# Side-chain substitutions in a nanobody directed at a Capnocytophaga phage repressor protein

The site on this Capnocytophaga phage repressor protein posed a problem of mixed chemistry. A loop bearing both positive and negative charges lay beside a helical surface of leucine and aromatic side chains, bordered by a lysine and an aspartate. A binder had to cover the nonpolar surface while compensating any polar groups that it drew away from water.

Target sequence: MQDTISIQITNRFFKALEEIIAKKEIRGIQTFCKLYEIDKRNLYKVKKEPDKFYLKPSWLHYLVKDFSVSATWLITGSGKIFTK

Starting nanobody (VHH) sequence: QVQLVESGGGLVQAGGSLRLSCTASGRTSSIKVMAWFRQAPGKERDRVSAIYLKDGEAWYHDSVKGRFTISRDNAKNTVYLQMNSLKPEDTAVYYCAASEYEAISLDRYYIYWGQGTQVTVSS

Predicted starting complex, target first:
Amino acid sequence: MQDTISIQITNRFFKALEEIIAKKEIRGIQTFCKLYEIDKRNLYKVKKEPDKFYLKPSWLHYLVKDFSVSATWLITGSGKIFTK
Amino acid sequence: QVQLVESGGGLVQAGGSLRLSCTASGRTSSIKVMAWFRQAPGKERDRVSAIYLKDGEAWYHDSVKGRFTISRDNAKNTVYLQMNSLKPEDTAVYYCAASEYEAISLDRYYIYWGQGTQVTVSS
């Protein structure tokens, strides 16, 4: 079972990904998986059961690098979701 | 392989309109997104607008929202950019580009490019 802080980081990851999709930057979660060669089953397991399954740190990197998501917001919840 | 051919560029006075066309040929079934980019001399190339070919959902750069409209005709493998209320700042070579991914915002995934069409907006 993951600790509360790790679960919060995971939830912020999916919040940001949902916002990226809502902004029409990518079509959906499956597109994100295809772009970065992520097994979609692993990503959906983490989304459904964030207390059992770990997100990979590289998933956070992709949001920060390619979609202008704030690393500070992802890790701490402080500030705005997007730096731009 | 996919080939993209642009047309419709030209010279127009500020406040005028132009309509660009881009027709895709070859293995067009692999294309998921088509987009317009522009590049003025000495400037970086910027994405202006893009469209998901499956359902026609569109994206616009803030600088062109309300003035430009992207549309598609899948039967003709063609996308259009209707450019209204043109400004001198819109002067650039406009490029059609295409991606095999259902993603608009990642410019590195546009792997097919046209040769470009010049748009010049005079004061």

All structures and outcomes were computed, with each effect drawn from a predicted interface and none measured. Residues were numbered sequentially along each chain, without an antibody numbering scheme.

In the starting model, the binder's CDR2 loop faced target Lys24 and Arg27. Its CDR3 loop ran along target Glu25 to Arg27 and reached target Lys34, Leu35, Asp66 and Phe67 on the helices. Each design was made by substituting binder residues in the incumbent, meaning the best design so far.

1. With Glu102 to Arg in place, the binder was predicted to underperform the incumbent by a wide margin. In CDR3, Glu102 had met target Arg27 through a main-chain hydrogen bond, packing and a salt bridge. The variant could not be placed reliably on the target, so its contacts were unknown, although repulsion between the two arginines was a plausible cause. The substitution was dropped.

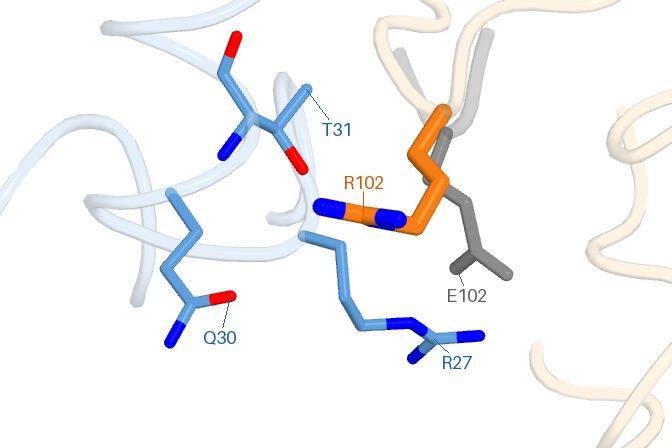
Glu102 to Arg, overlaid on the earlier design's pose, with the old side chain gray, the new one orange and target Arg27, Gln30 and Thr31 blue. The close-ups each come from a single predicted structure, whose polar contacts are dashed; the text goes by what most predictions agree on, which may be fewer bonds.

2. Ser105 to Asn came out behind the incumbent in the prediction. This CDR3 serine had hydrogen-bonded to target Glu25, including a link between their backbones. Asparagine still bonded to Glu25 and reached target Asp66 and Phe67, but the backbone link disappeared, as did the salt bridge from binder Glu102 to target Arg27. The longer side chain may have shifted the loop, and serine was retained.

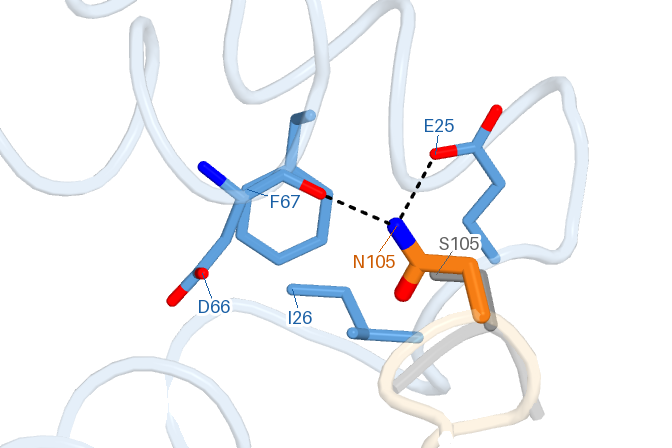
Ser105 to Asn, with target Glu25, Ile26, Asp66 and Phe67.

3. Introduced into the incumbent, Ala58 to Val left predicted binding about the same. The CDR2 alanine had only grazed target Lys24, and valine made no persistent contact. Its extra methyl groups apparently had no target surface to cover, and the incumbent stood.

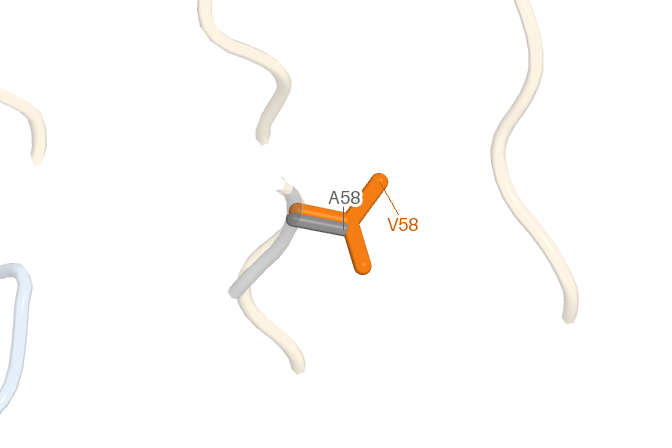
Ala58 to Val, with no target residue near enough to be drawn.

4. Arg108 to Gln and Tyr109 to Met were made together, and predicted affinity worsened. In CDR3, neutral glutamine only brushed target Asp66, where arginine had formed a salt bridge. Methionine lay against target Leu35 without tyrosine's hydrogen bond to its backbone. Binder Glu102 and Ala103 also lost packing against target Arg27 and Leu35, respectively. The cost could not be apportioned, and neither substitution was kept.

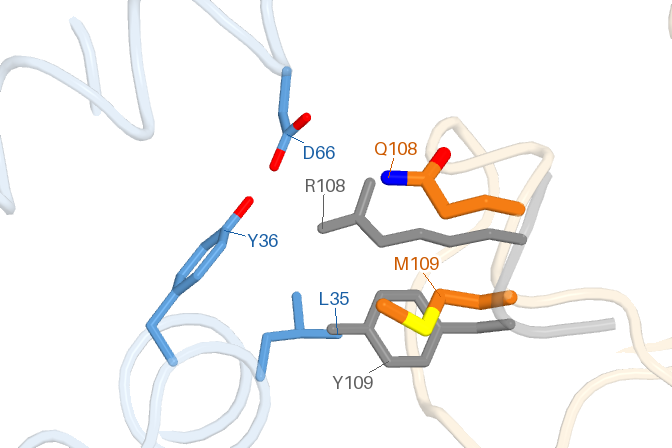
Arg108 to Gln and Tyr109 to Met, with target Leu35, Tyr36 and Asp66.

5. As modelled, Tyr109 to Trp was a loss for binding. The larger ring touched target Tyr36 and Phe67 as well as Leu35, but gave up the hydrogen bond to the Leu35 backbone. Binder Ala103 and Leu106 both came off Leu35, and Leu106 also left Phe67. Tryptophan seemed to gain contacts at its neighbours' expense, and it was discarded.

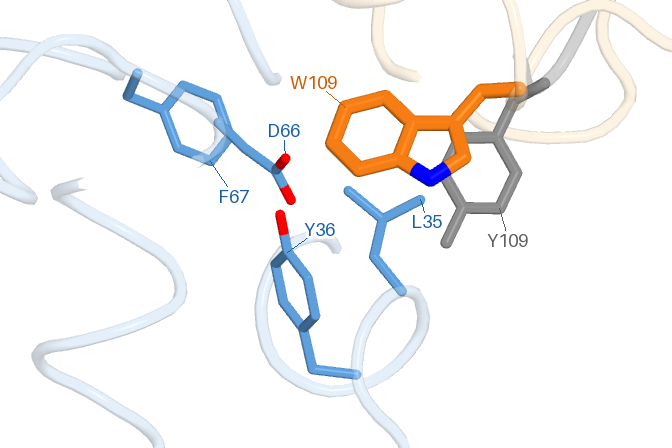
Tyr109 to Trp, with target Leu35, Tyr36, Asp66 and Phe67.

6. Carrying Ile104 to Leu and Arg108 to Glu, the binder was predicted to bind far worse than the incumbent. Leu104, in CDR3, preserved the main-chain hydrogen bond with target Glu25 and added contact with target Lys24. Glu108 replaced the salt bridge to target Asp66 with a like charge, and binder Ala103 lost target Leu35. Repulsion was a likely contributor, though it was not isolated. Both substitutions were dropped.

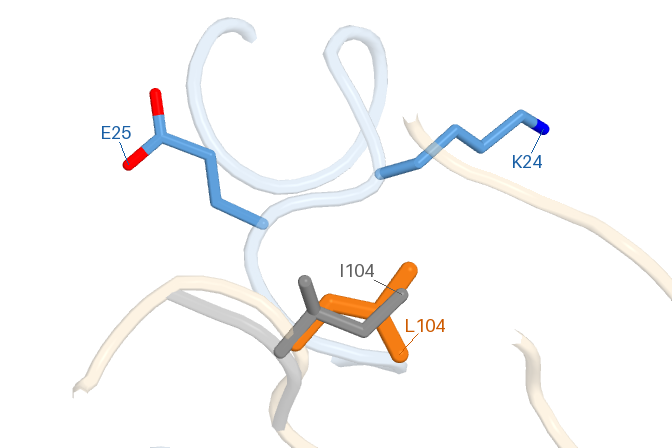
Ile104 to Leu, with target Lys24 and Glu25.

7. With Tyr101 to Trp in place, the modelled binder underperformed the incumbent. Either ring at this CDR3 position rested on target Lys34 and Leu35. Binder Tyr52 gained contacts with the target loop, but binder Glu102 and Ala103 lost packing, and binder Tyr109 lost its hydrogen bond to Leu35. The bulkier indole may have unsettled the rest of CDR3. Tyrosine stayed.

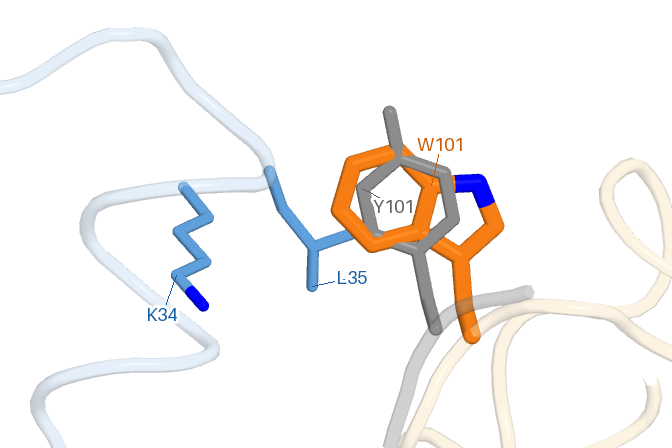
Tyr101 to Trp, with target Lys34 and Leu35.

8. Tyr101 to Arg combined with Arg108 to Glu came out far behind the incumbent in the prediction. No dependable binding geometry emerged. Judging from the old contacts, the pair would have put a positive charge near target Lys34 and a negative one near target Asp66. Either mismatch could have contributed, and neither substitution was carried forward.

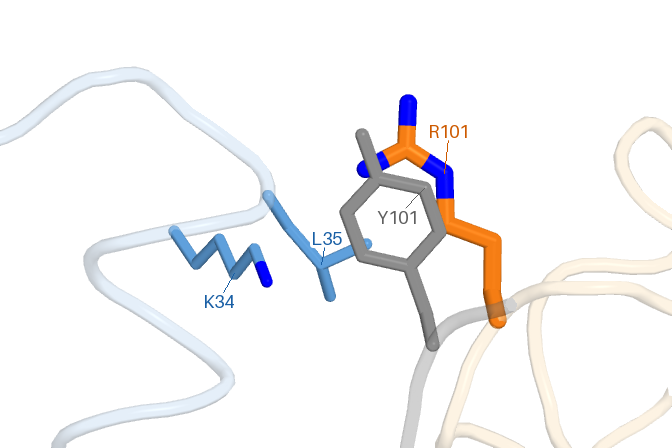
Tyr101 to Arg, with target Lys34 and Leu35.

9. Swapped into the incumbent, Leu106 to Phe severely impaired predicted binding. The CDR3 leucine had nestled among target Leu35, Asp66 and Phe67, whereas the variant's position on the target was uncertain. Since phenylalanine is also hydrophobic, the size and flatness of its ring were the likelier problem. Leucine was retained.

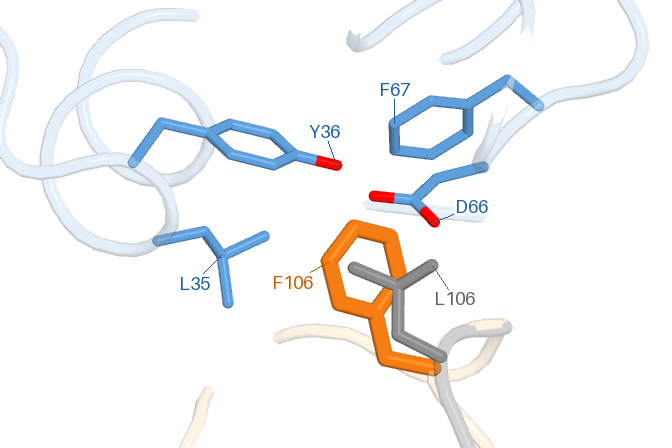
Leu106 to Phe, with target Leu35, Tyr36, Asp66 and Phe67.

10. Tyr52 to Trp was made, and computed affinity worsened. In CDR2, tyrosine had lain against target Arg27 and hydrogen-bonded to the backbone of target Lys24. Tryptophan contacted target Ile26 and Arg27 but lacked that bond, suggesting that added ring surface did not make up for the missing hydroxyl. The incumbent was unchanged.

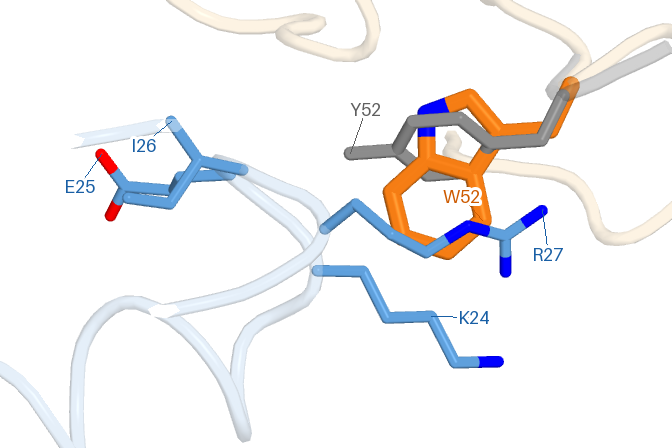
Tyr52 to Trp, with target Lys24, Glu25, Ile26 and Arg27.

11. As modelled, Arg108 to Ser with Tyr109 to Trp was a large loss for binding. The short serine made no lasting contact in place of the salt bridge to target Asp66. Tryptophan spread over target Ile26, Leu35 and Phe67 without tyrosine's hydrogen bond, and binder Ala103 again left Leu35. The loss exceeded that of tryptophan alone in design 5, implying that Arg108 mattered. Both substitutions were set aside.

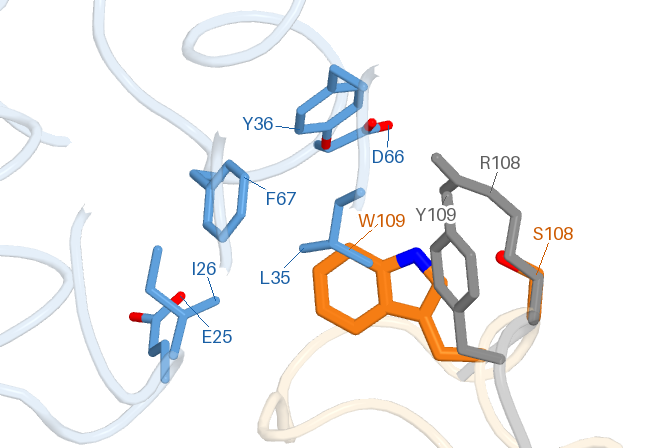
Arg108 to Ser and Tyr109 to Trp, with target Glu25, Ile26, Leu35, Tyr36, Asp66 and Phe67.

12. Carrying Ser105 to Tyr, the binder was expected to bind worse than the incumbent. Tyrosine kept the backbone pairing with target Glu25 and reached target Phe67, but lost serine's other hydrogen bond to Glu25. As with asparagine, extra contact with Phe67 apparently did not repay weaker hydrogen bonding to the target loop. Serine remained.

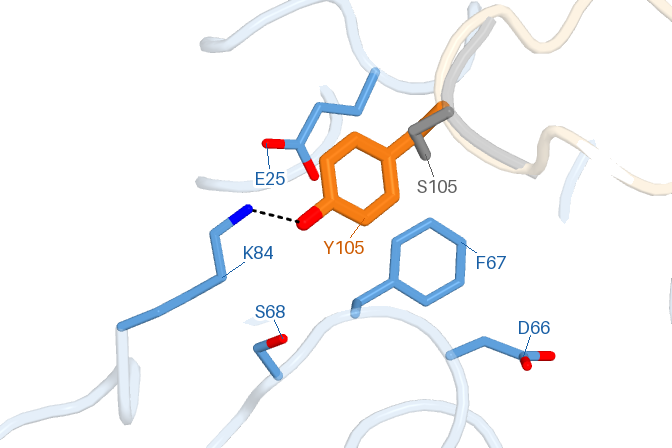
Ser105 to Tyr, with target Glu25, Asp66, Phe67, Ser68 and Lys84.

13. With Ala103 to Leu in place, the binder was predicted to fall far short of the incumbent. Both side chains at this CDR3 position sat against target Ile26 and Leu35, but binder Leu106 lost its contact with Leu35. These contacts did not explain so large a drop, though leucine may have been too long for the space. It was not kept.

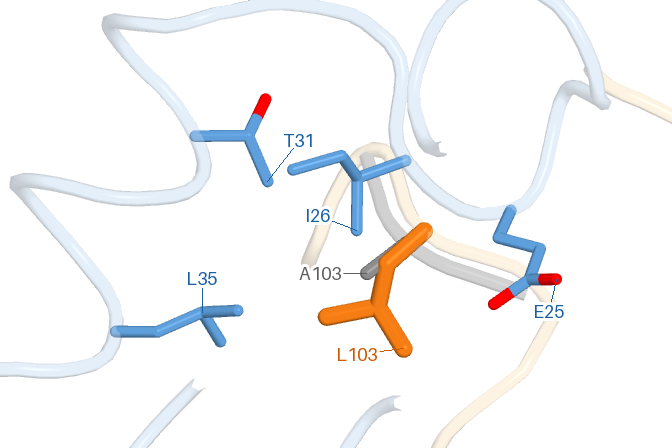
Ala103 to Leu, with target Glu25, Ile26, Thr31 and Leu35.

14. Tyr101 to Thr and Tyr109 to Asn were made together, and predicted affinity declined. Threonine held target Leu35 but no longer reached target Lys34, while asparagine only skimmed Leu35 and made no hydrogen bond to it. A new contact between binder Trp59 and target Lys24 did not compensate. The smaller, polar pair probably covered the helix less well, and both tyrosines stayed.

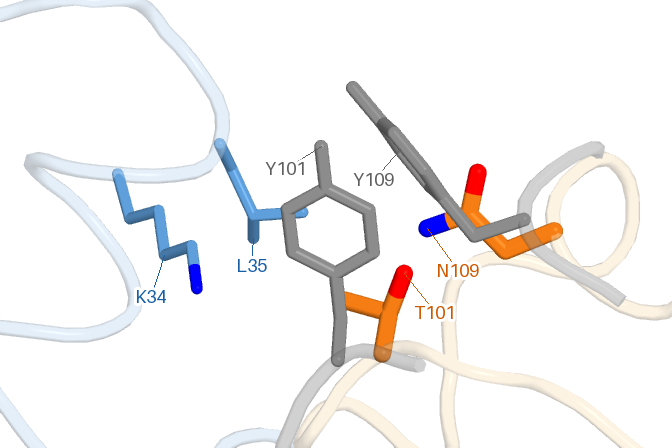
Tyr101 to Thr and Tyr109 to Asn, with target Lys34 and Leu35.

15. Leu106 to Met came out far behind the incumbent in the prediction. Methionine kept leucine's contacts with target Leu35, Asp66 and Phe67 and added target Tyr36, so the contacts offered no explanation. Together with design 9, the result suggested a need for leucine's compact, branched shape. The incumbent stood.

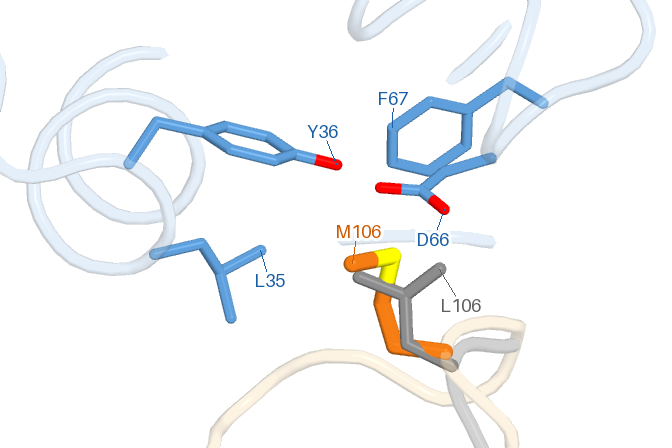
Leu106 to Met, with target Leu35, Tyr36, Asp66 and Phe67.

16. Introduced together, Tyr101 to His and Ser105 to Leu sharply impaired predicted binding relative to the incumbent. Histidine kept target Leu35 but lost target Lys34. Leucine retained the backbone pairing with target Glu25 and touched target Phe67, but had no hydroxyl for serine's other hydrogen bond. Binder Ala103 also came off Leu35. These losses may have added up, and both substitutions were discarded.

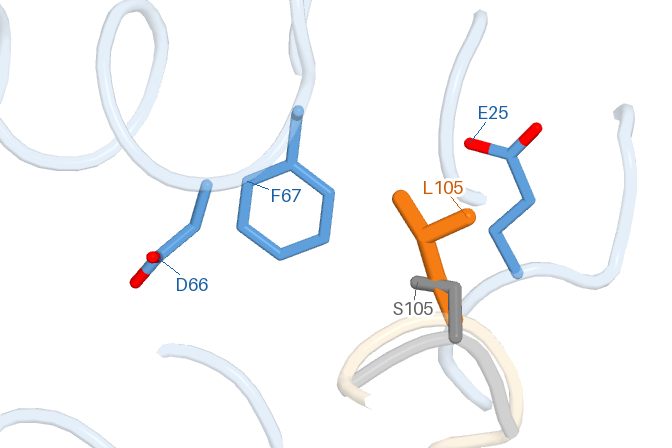
Ser105 to Leu, with target Glu25, Asp66 and Phe67.

17. As modelled, Glu57 to Tyr was a gain for binding. The CDR2 glutamate had formed salt bridges with target Lys24 and Arg27. Tyrosine gave these up but still lay against Lys24, which binder Tyr52 now also contacted. The gain came even though binder Lys54 approached the like-charged Arg27 and binder Ser105 lost its backbone pairing with target Glu25, so the contacts explained it poorly. The salt bridges may not have repaid the cost of stripping water from the glutamate. This design became the incumbent.

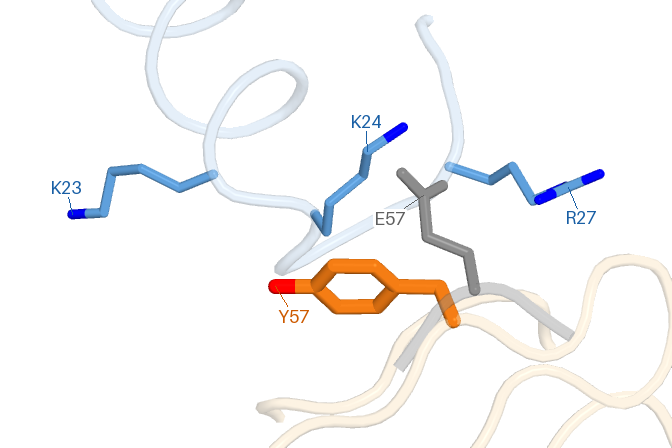
Glu57 to Tyr, with target Lys23, Lys24 and Arg27.

18. Carrying Tyr57 to Leu and Ala103 to Val, the binder was predicted to bind better than the incumbent. Leu57 packed against target Arg27 as well as Lys24, presumably along their hydrocarbon stems, while Val103 kept alanine's contacts with target Ile26 and Leu35. Binder Tyr52 gained contact with Ile26 and a hydrogen bond to the Arg27 backbone, the backbone of binder Ala58 bonded to Lys24, and binder Lys54 no longer sat near Arg27. Against this, binder Glu102 lost its salt bridge and binder Leu106 left Leu35. Neither substitution could be credited alone, and both were kept.

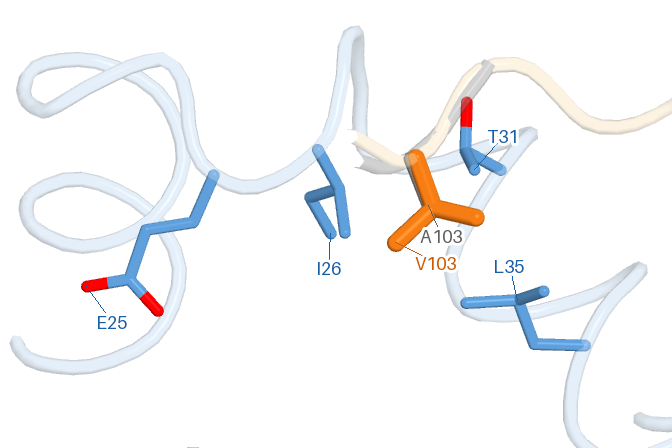
Ala103 to Val, with target Glu25, Ile26, Thr31 and Leu35.

Design 18 was the best overall. It differed from the start by Glu57 to Leu and Ala103 to Val, and was predicted to bind far better, with a confidently modelled interface.

Final sequence: QVQLVESGGGLVQAGGSLRLSCTASGRTSSIKVMAWFRQAPGKERDRVSAIYLKDGLAWYHDSVKGRFTISRDNAKNTVYLQMNSLKPEDTAVYYCAASEYEVISLDRYYIYWGQGTQVTVSS

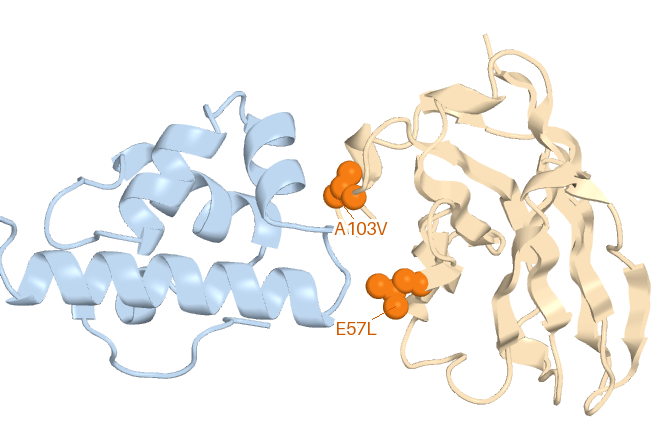
The whole final complex, with the target pale blue, the binder pale orange and side chains that differ from the start shown as orange spheres.

At the target loop from Lys24 to Arg27, the predictions favored a binder that combined backbone hydrogen bonds with close packing. Binder Glu102, Ile104 and Ser105 paired with this main chain in the final model, and binder Tyr52 hydrogen-bonded along it. The preferred binder side chains were tyrosine at 52, a small hydroxyl at 105 and an uncharged packing residue at 57. Glutamate was strongly preferred to arginine at 102, while binder Asp55, which was never varied, supplied the remaining salt bridge to target Arg27.

At the target helices, the predictions favored closely sized binder side chains: tyrosines at 101 and 109 over target Leu35, alanine or valine at 103, leucine at 106 against target Phe67, and arginine at 108 opposite target Asp66. They weighed against charge reversal at binder positions 102 and 108, tryptophan in place of the interface tyrosines, larger residues at 105, leucine at 103, and phenylalanine or methionine at 106. Touching more of the target was not enough to improve predicted binding, particularly when a hydrogen bond or a neighbour's packing was given up in exchange.